# Changing a nanobody against a DUF2795 protein

The target is a DUF2795 domain-containing protein from Actinoplanes.

Target sequence: MNFGDMSFHGGIQNFGGQNTNTQNNYAAPGDQVRGLLTAIRDEHPDPSYADREIAAIRGEIADGTPEARGHVQSRLRQLAASAGSTRTVVEAAAAIGAIVAGHWPL

Starting nanobody, numbered sequentially: QVKLEESGGGLVQAGGSLRLSCAASGSDSDFLFIGWFRQAPGKEREFVADITWRRGSTYYADSVKGRFTIYRDNYKNTVYLQMNSLKPEDTAVYYCNAMEKYFLPLYWGQGTQVTVSS

This is the structural model for those sequences.
Amino acid sequence: MNFGDMSFHGGIQNFGGQNTNTQNNYAAPGDQVRGLLTAIRDEHPDPSYADREIAAIRGEIADGTPEARGHVQSRLRQLAASAGSTRTVVEAAAAIGAIVAGHWPL
Amino acid sequence: QVKLEESGGGLVQAGGSLRLSCAASGSDSDFLFIGWFRQAPGKEREFVADITWRRGSTYYADSVKGRFTIYRDNYKNTVYLQMNSLKPEDTAVYYCNAMEKYFLPLYWGQGTQVTVSS
Repeated sequence: MNFGDMSFHGGIQNFGGQNTNTQNNYAAPGDQVRGLLTAIRDEHPDPSYADREIAAIRGEIADGTPEARGHVQSRLRQLAASAGSTRTVVEAAAAIGAIVAGHWPL
Repeated sequence: QVKLEESGGGLVQAGGSLRLSCAASGSDSDFLFIGWFRQAPGKEREFVADITWRRGSTYYADSVKGRFTIYRDNYKNTVYLQMNSLKPEDTAVYYCNAMEKYFLPLYWGQGTQVTVSS
């Protein structure tokens, strides 16, 4: 899956989408990724597998090295590939991939 | 046009309790989660807790585990944060946030002030 080609409403096109919200609420890339990982965990058809991959992704994010970014991208592809027909997982994985491609380390 | 309205903030002594509410309106689709962030003066906004819609799973920041409980109303789009054993360090503006299912839009509330005095 090519995570760099996906766009989604209110996220990537709208980094700092909370900028249009008069409540001074910026959507930091890390906050967006956290929410997207929560969505993957809840929607993935194999919850035990998703939990393990997400824990690994969080560890790679904390490491912050260029190699860790590559590992995050690879794990996101695996999450998407294992999602069956679960659109939300595919969408969220692609969104995270685009965010970490443009904002690394987080 | 999702609108998130927080309530329940206020001033409380250390060791006390408060319950925050977040009422979501205007959604035409399922939520993925509704949760809470907080921002103390001079600090970055930090995650507090969320609850997912499909599976009802709850997640907490380490700093609030065992003291805060997030739960939802079974019949409406309202989420509560029960905050017990409050500490001065919990003083912050608490923001509700929510993500809708399709296209993954993220919404924020206006915030409600919680102040814990020593």

All structures and binding outcomes here are computed, and none is measured.

## Step 1: L104F and P105I

Problem: Say we engineer L104F and P105I into the binder. Is the prediction a gain, a loss, or no real change in binding?

Solution: A gain, and both changes are kept. In CDR3, Phe104 retains leucine's contacts with target Leu36, Glu91 and Ala92, adding a backbone hydrogen bond to Gln32. Ile105 reaches target His9, whereas proline had no steady partner. The binder also shifts, and neither change can be credited alone.

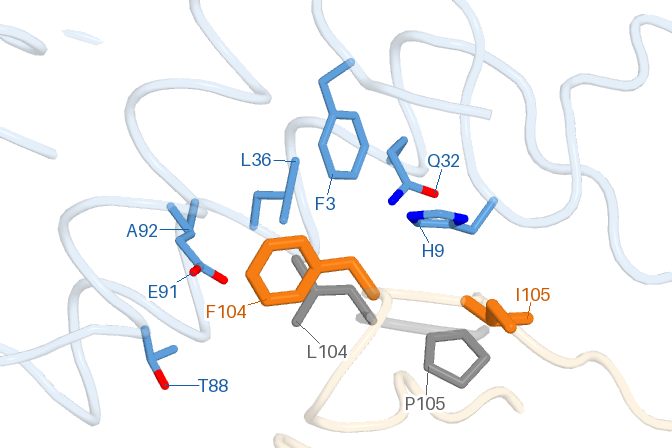
L104F and P105I near target His9, Gln32 and Leu36, with old side chains gray, new ones orange and target residues blue. Here and below, any dashes link polar atoms that lie close in one sampled model; a bond that most other predictions lack is treated as absent in the text.

## Step 2: F104R

Problem: Does F104R weaken predicted binding?

Solution: Yes, greatly. Arginine forms a salt bridge with target Glu91 and still touches Leu36, but loses Ala92. This partly nonpolar patch seems to prefer an aromatic ring to a charge.

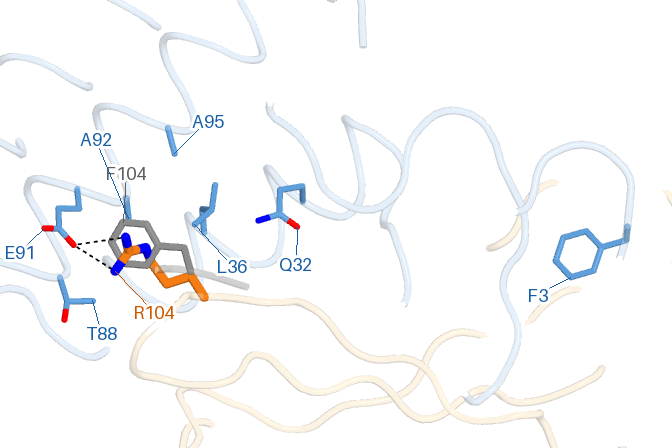
F104R beside target Leu36, Glu91 and Ala92.

## Step 3: R55Q and F104I

Problem: Is the R55Q, F104I variant expected to bind less or more avidly than the best design so far?

Solution: Far less avidly. It gives up the CDR2 arginine lying against target Asp42 and Pro47, and the ring against Leu36. The variant cannot be placed reliably, and either change could be responsible.

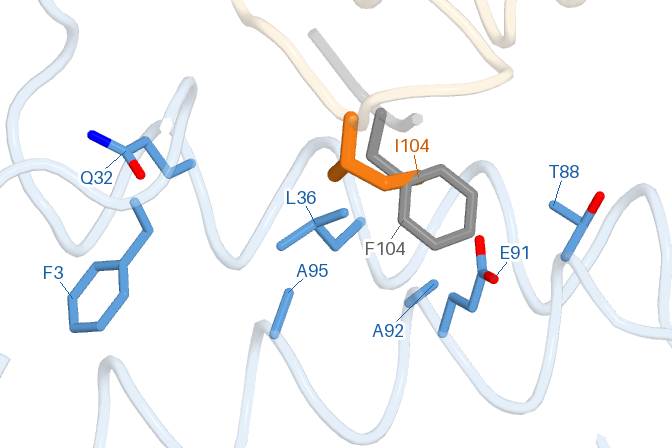
F104I beside target Leu36, Glu91 and Ala92.

## Step 4: D50Y

Problem: Is D50Y predicted to be better, worse, or the same for binding?

Solution: Much worse. Asp50 in CDR2 pairs with target Arg34. Bulky, neutral tyrosine cannot make that salt bridge, which may explain why no convincing complex emerges.

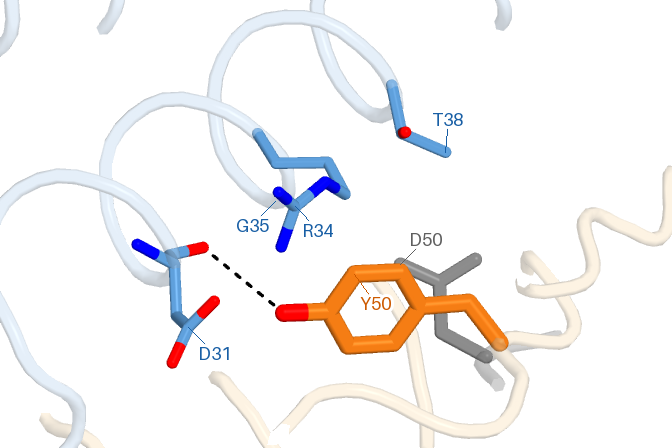
D50Y near target Arg34 and Thr38.

## Step 5: R54P and Y59E

Problem: Do R54P and Y59E improve modelled binding?

Solution: No, they are a regression. In CDR2, Pro54 loses arginine's backbone hydrogen bond to target Asp42 and salt bridge to Glu43. Glu59 trades tyrosine's packing and hydrogen bond with target Arg41 for salt bridges to Arg34, Arg41 and Arg58. The new charge pairs apparently cannot cover the combined losses.

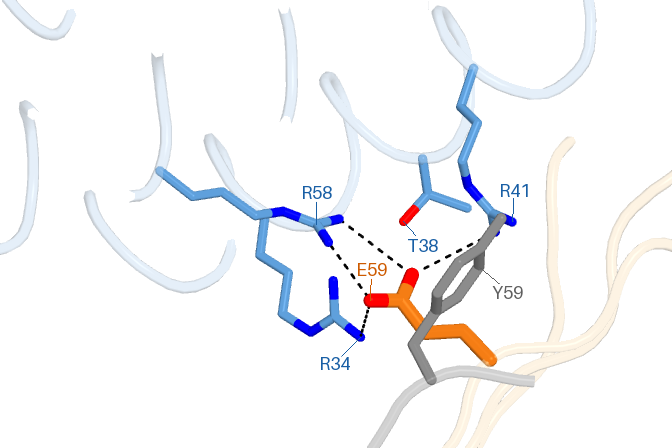
Y59E among target Arg34, Arg41 and Arg58.

## Step 6: F104R and Y107N

Problem: With F104R and Y107N, is predicted binding tightened or loosened?

Solution: Greatly loosened, by the look of it, with no dependable placement. Tyr107 in CDR3 has no steady contact to lose, and F104R is already costly alone, making it the likelier cause.

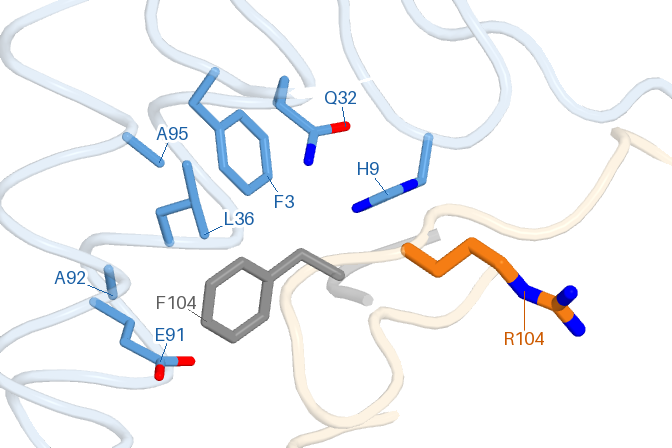
F104R near target Leu36 and Glu91, with the variant laid onto the earlier design's pose.

## Step 7: F33T and T52F

Problem: Say we introduce F33T and T52F. Should we expect a gain, a loss, or no real change?

Solution: A large loss. Phe33 in CDR1 rests against target Gly35 and Thr38, while Thr52 in CDR2 hydrogen-bonds to Asp42. Shrinking the first or enlarging the second could spoil the fit, though the new contacts are uncertain.

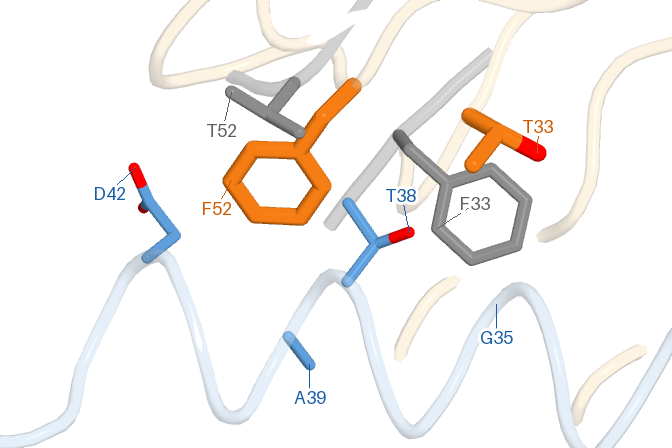
F33T and T52F near target Gly35, Thr38 and Asp42.

## Step 8: T52R and Y102D

Problem: Do T52R and Y102D weaken computed binding?

Solution: Yes, severely, leaving the binder's position unclear. Arginine complements target Asp42 in charge but may be too long to replace threonine there. Tyr102 in CDR3 lacks a steady contact, yet its change cannot be ruled out.

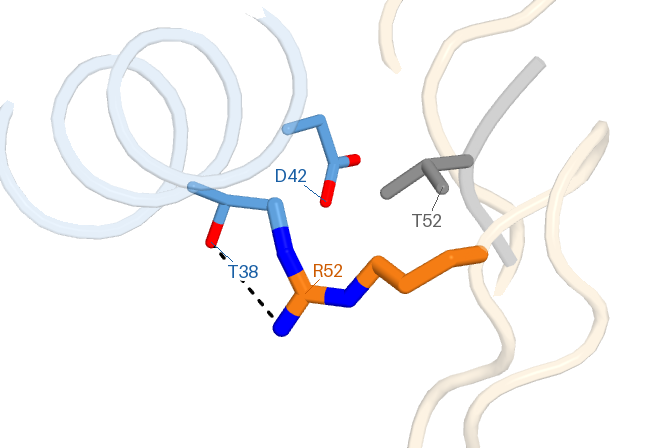
T52R near target Thr38 and Asp42.

## Step 9: F33N

Problem: Is the F33N variant predicted to bind less or more avidly?

Solution: Less avidly. Asparagine hydrogen-bonds to the backbone of target Gly35 but loses the ring's packing against Gly35 and Thr38. Glycine leaves the helix surface open, which probably suits a broad, flat side chain.

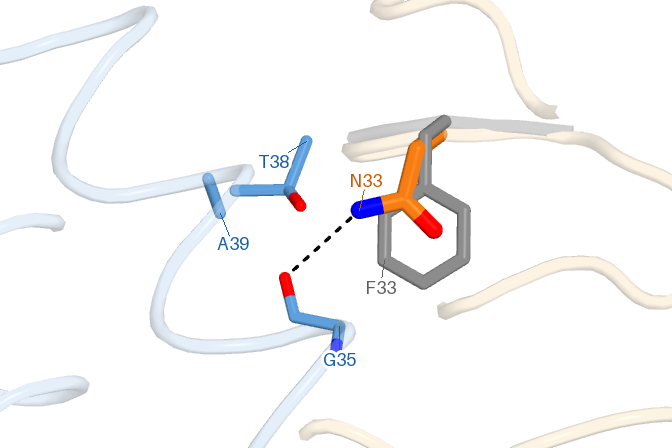
F33N beside target Gly35, Thr38 and Ala39.

## Step 10: F103S

Problem: Is modelled binding better, worse, or the same with F103S?

Solution: About the same, and the change is not kept. Serine drops this CDR3 position's contact with target His9, which appears dispensable. As the binder shifts, its Arg54 trades the salt bridge with target Glu43 for a hydrogen bond to Asp42's backbone.

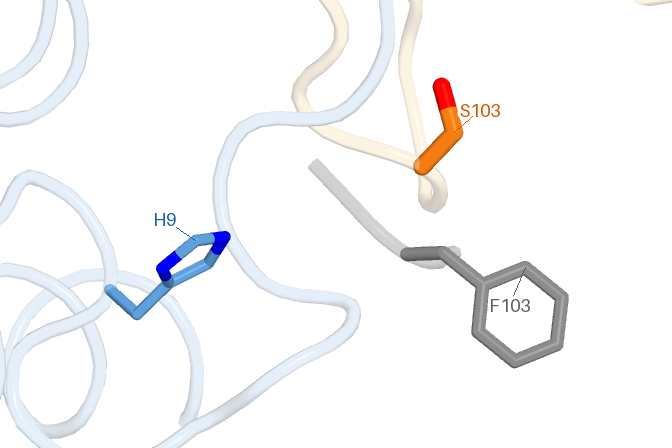
F103S near target His9.

## Step 11: T52S, S57G and Y107R

Problem: Do T52S, S57G and Y107R improve predicted binding?

Solution: No, they are a major regression, without a trustworthy complex. Binder Thr52 sits against target Asp42, which Ser57 only grazes. Trimming both may loosen CDR2, but that cannot be separated from the new charge at 107.

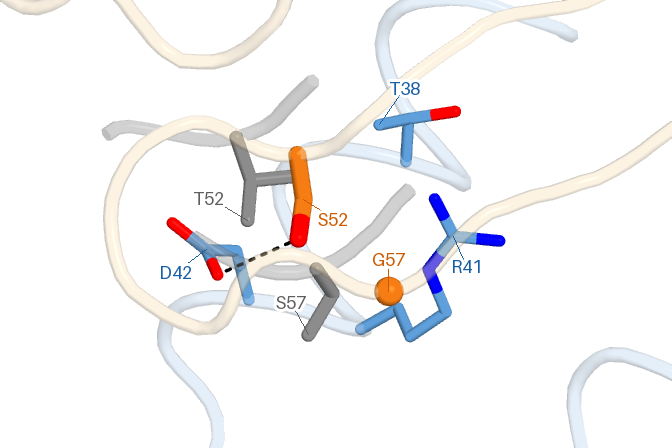
T52S and S57G near target Thr38, Arg41 and Asp42.

## Step 12: K101R

Problem: With K101R, is computed binding tightened or loosened?

Solution: Tightened, it seems, and the change is kept. The CDR3 lysine only brushes target Thr88, whereas arginine forms a salt bridge with Glu43. Its longer reach and broader charged tip probably allow the pairing.

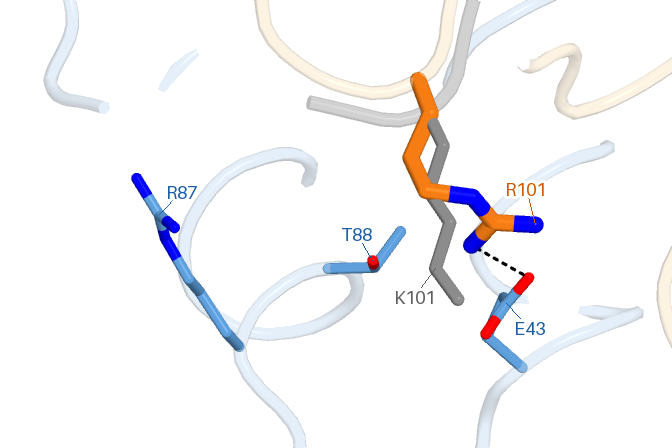
K101R near target Glu43, Arg87 and Thr88.

## Step 13: L106N

Problem: Say we make L106N. Is the prediction a gain, a loss, or no real change?

Solution: A large loss. In CDR3, leucine's packing against target Ala27 and Asp31 gives way to a hydrogen bond with Asp31. The binder shifts, and its Phe33 leaves target Gly35. In this arrangement, the polar contact seems a poor trade.

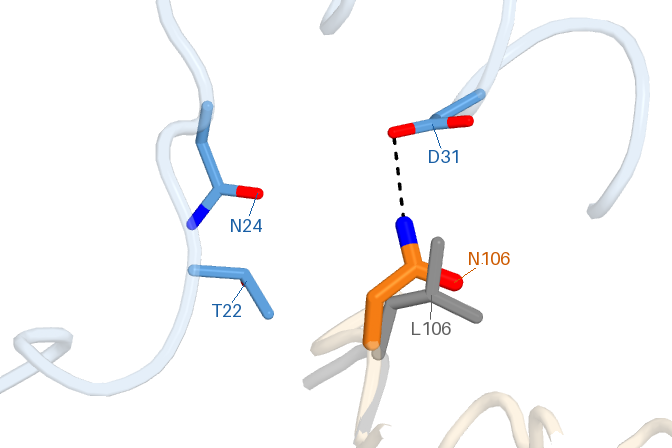
L106N near target Asn24 and Asp31, with the old binder laid onto the new pose.

## Step 14: G56S

Problem: Does G56S weaken predicted binding?

Solution: No, it looks unaffected, and the change is not adopted here. Glycine and serine alike only skim target Asp42 from this CDR2 position.

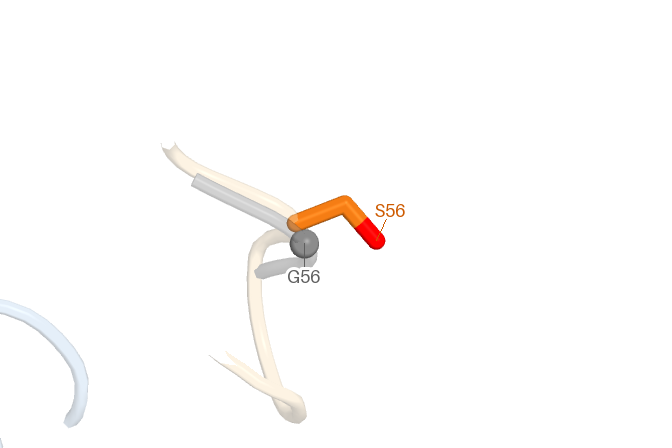
G56S, with no target residue close enough to draw.

## Step 15: G56S, F103G and L106N

Problem: Is the G56S, F103G, L106N variant expected to bind less or more avidly than the best design so far?

Solution: More avidly, and all three changes are kept. Asn106 replaces leucine's packing with a hydrogen bond to target Gln32 and a backbone one to Asn25. Binder Arg101 gains a hydrogen bond to target Thr88. Position 56 still skims target Asp42, and 103 has no steady contact before or after.

Since L106N alone is harmful, context matters. Gly103 may let CDR3 settle differently, but no variant isolates it.

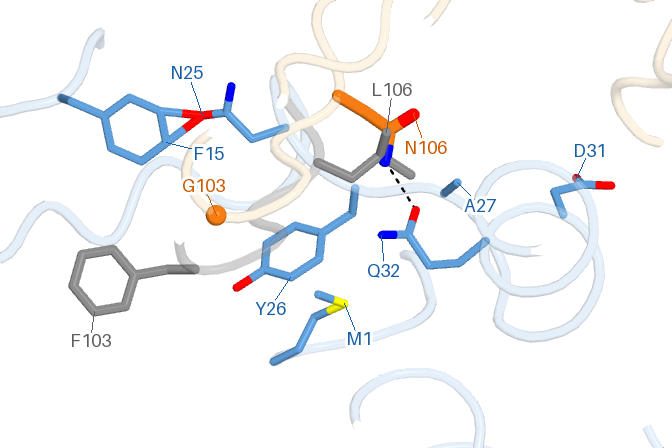
L106N and F103G near target Asn25, Asp31 and Gln32.

## Step 16: T52S, S57Y and I105S

Problem: Is predicted binding better, worse, or the same with T52S, S57Y and I105S?

Solution: Much worse. Ser52 preserves the hydrogen bond to target Asp42, and Tyr57 adds packing against Arg41 and Asp42. However, Ser105 loses isoleucine's contact with target Asn25, and binder Phe104 loses its backbone bond to Gln32. The blame cannot be assigned to one change.

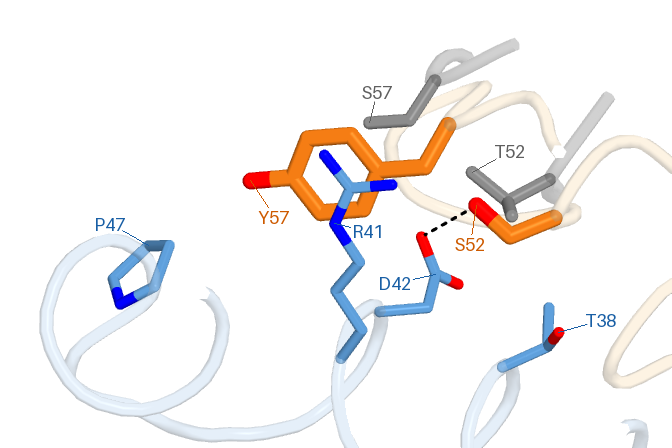
T52S and S57Y near target Arg41 and Asp42.

## Step 17: S57Y

Problem: Does S57Y alone improve modelled binding?

Solution: No, it is a steep regression. Serine scarcely meets target Asp42, and the tyrosine variant has no reliable placement, so contacts do not explain the result. Crowding around CDR2 is one possibility.

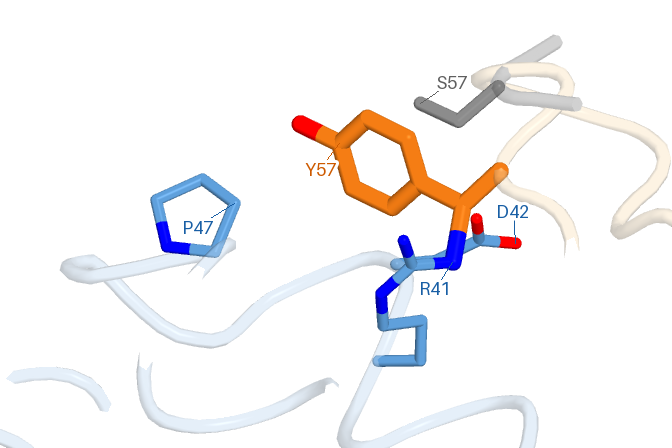
S57Y near target Arg41, Asp42 and Pro47.

## What this target wants

The best design comes from step 15 and carries G56S, K101R, F103G, L104F, P105I and L106N. It is predicted to bind far better than the start, with a confidently modelled interface.

Final sequence: QVKLEESGGGLVQAGGSLRLSCAASGSDSDFLFIGWFRQAPGKEREFVADITWRRSSTYYADSVKGRFTIYRDNYKNTVYLQMNSLKPEDTAVYYCNAMERYGFINYWGQGTQVTVSS

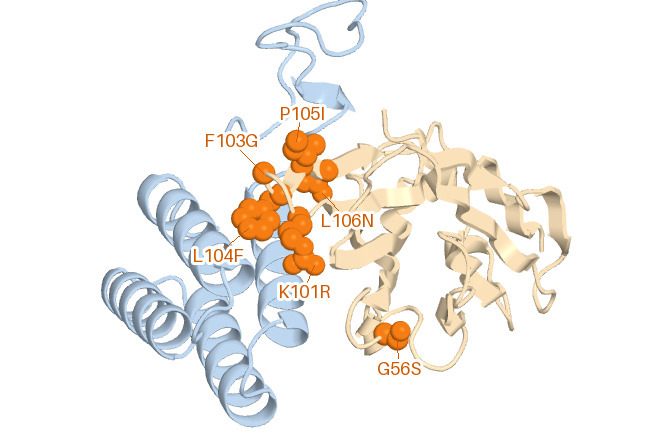
The final complex, with the target pale blue, the binder pale orange and side chains that differ from the start as orange spheres.

The predictions favor aromatic rings against the target's helices: binder Phe33 on Gly35 and Thr38, and binder Phe104 on Leu36, Glu91, Ala92 and Ala95. They also favor an acid at binder position 50 for target Arg34, and arginine at 101 for target Glu43.

Around target Arg41 and Asp42, they favor keeping binder Thr52, Arg54, Arg55 and Tyr59, though these are only changed in combinations, along with a small serine at 57. Binder Ile105 and Asn106 suit the region of target Asn25 and Gln32, but the asparagine is favored only alongside Ser56 and Gly103.

The predictions argue against tyrosine at binder positions 50 and 57, and against trading the rings at 33 and 104 for polar side chains, even when a new hydrogen bond or salt bridge results.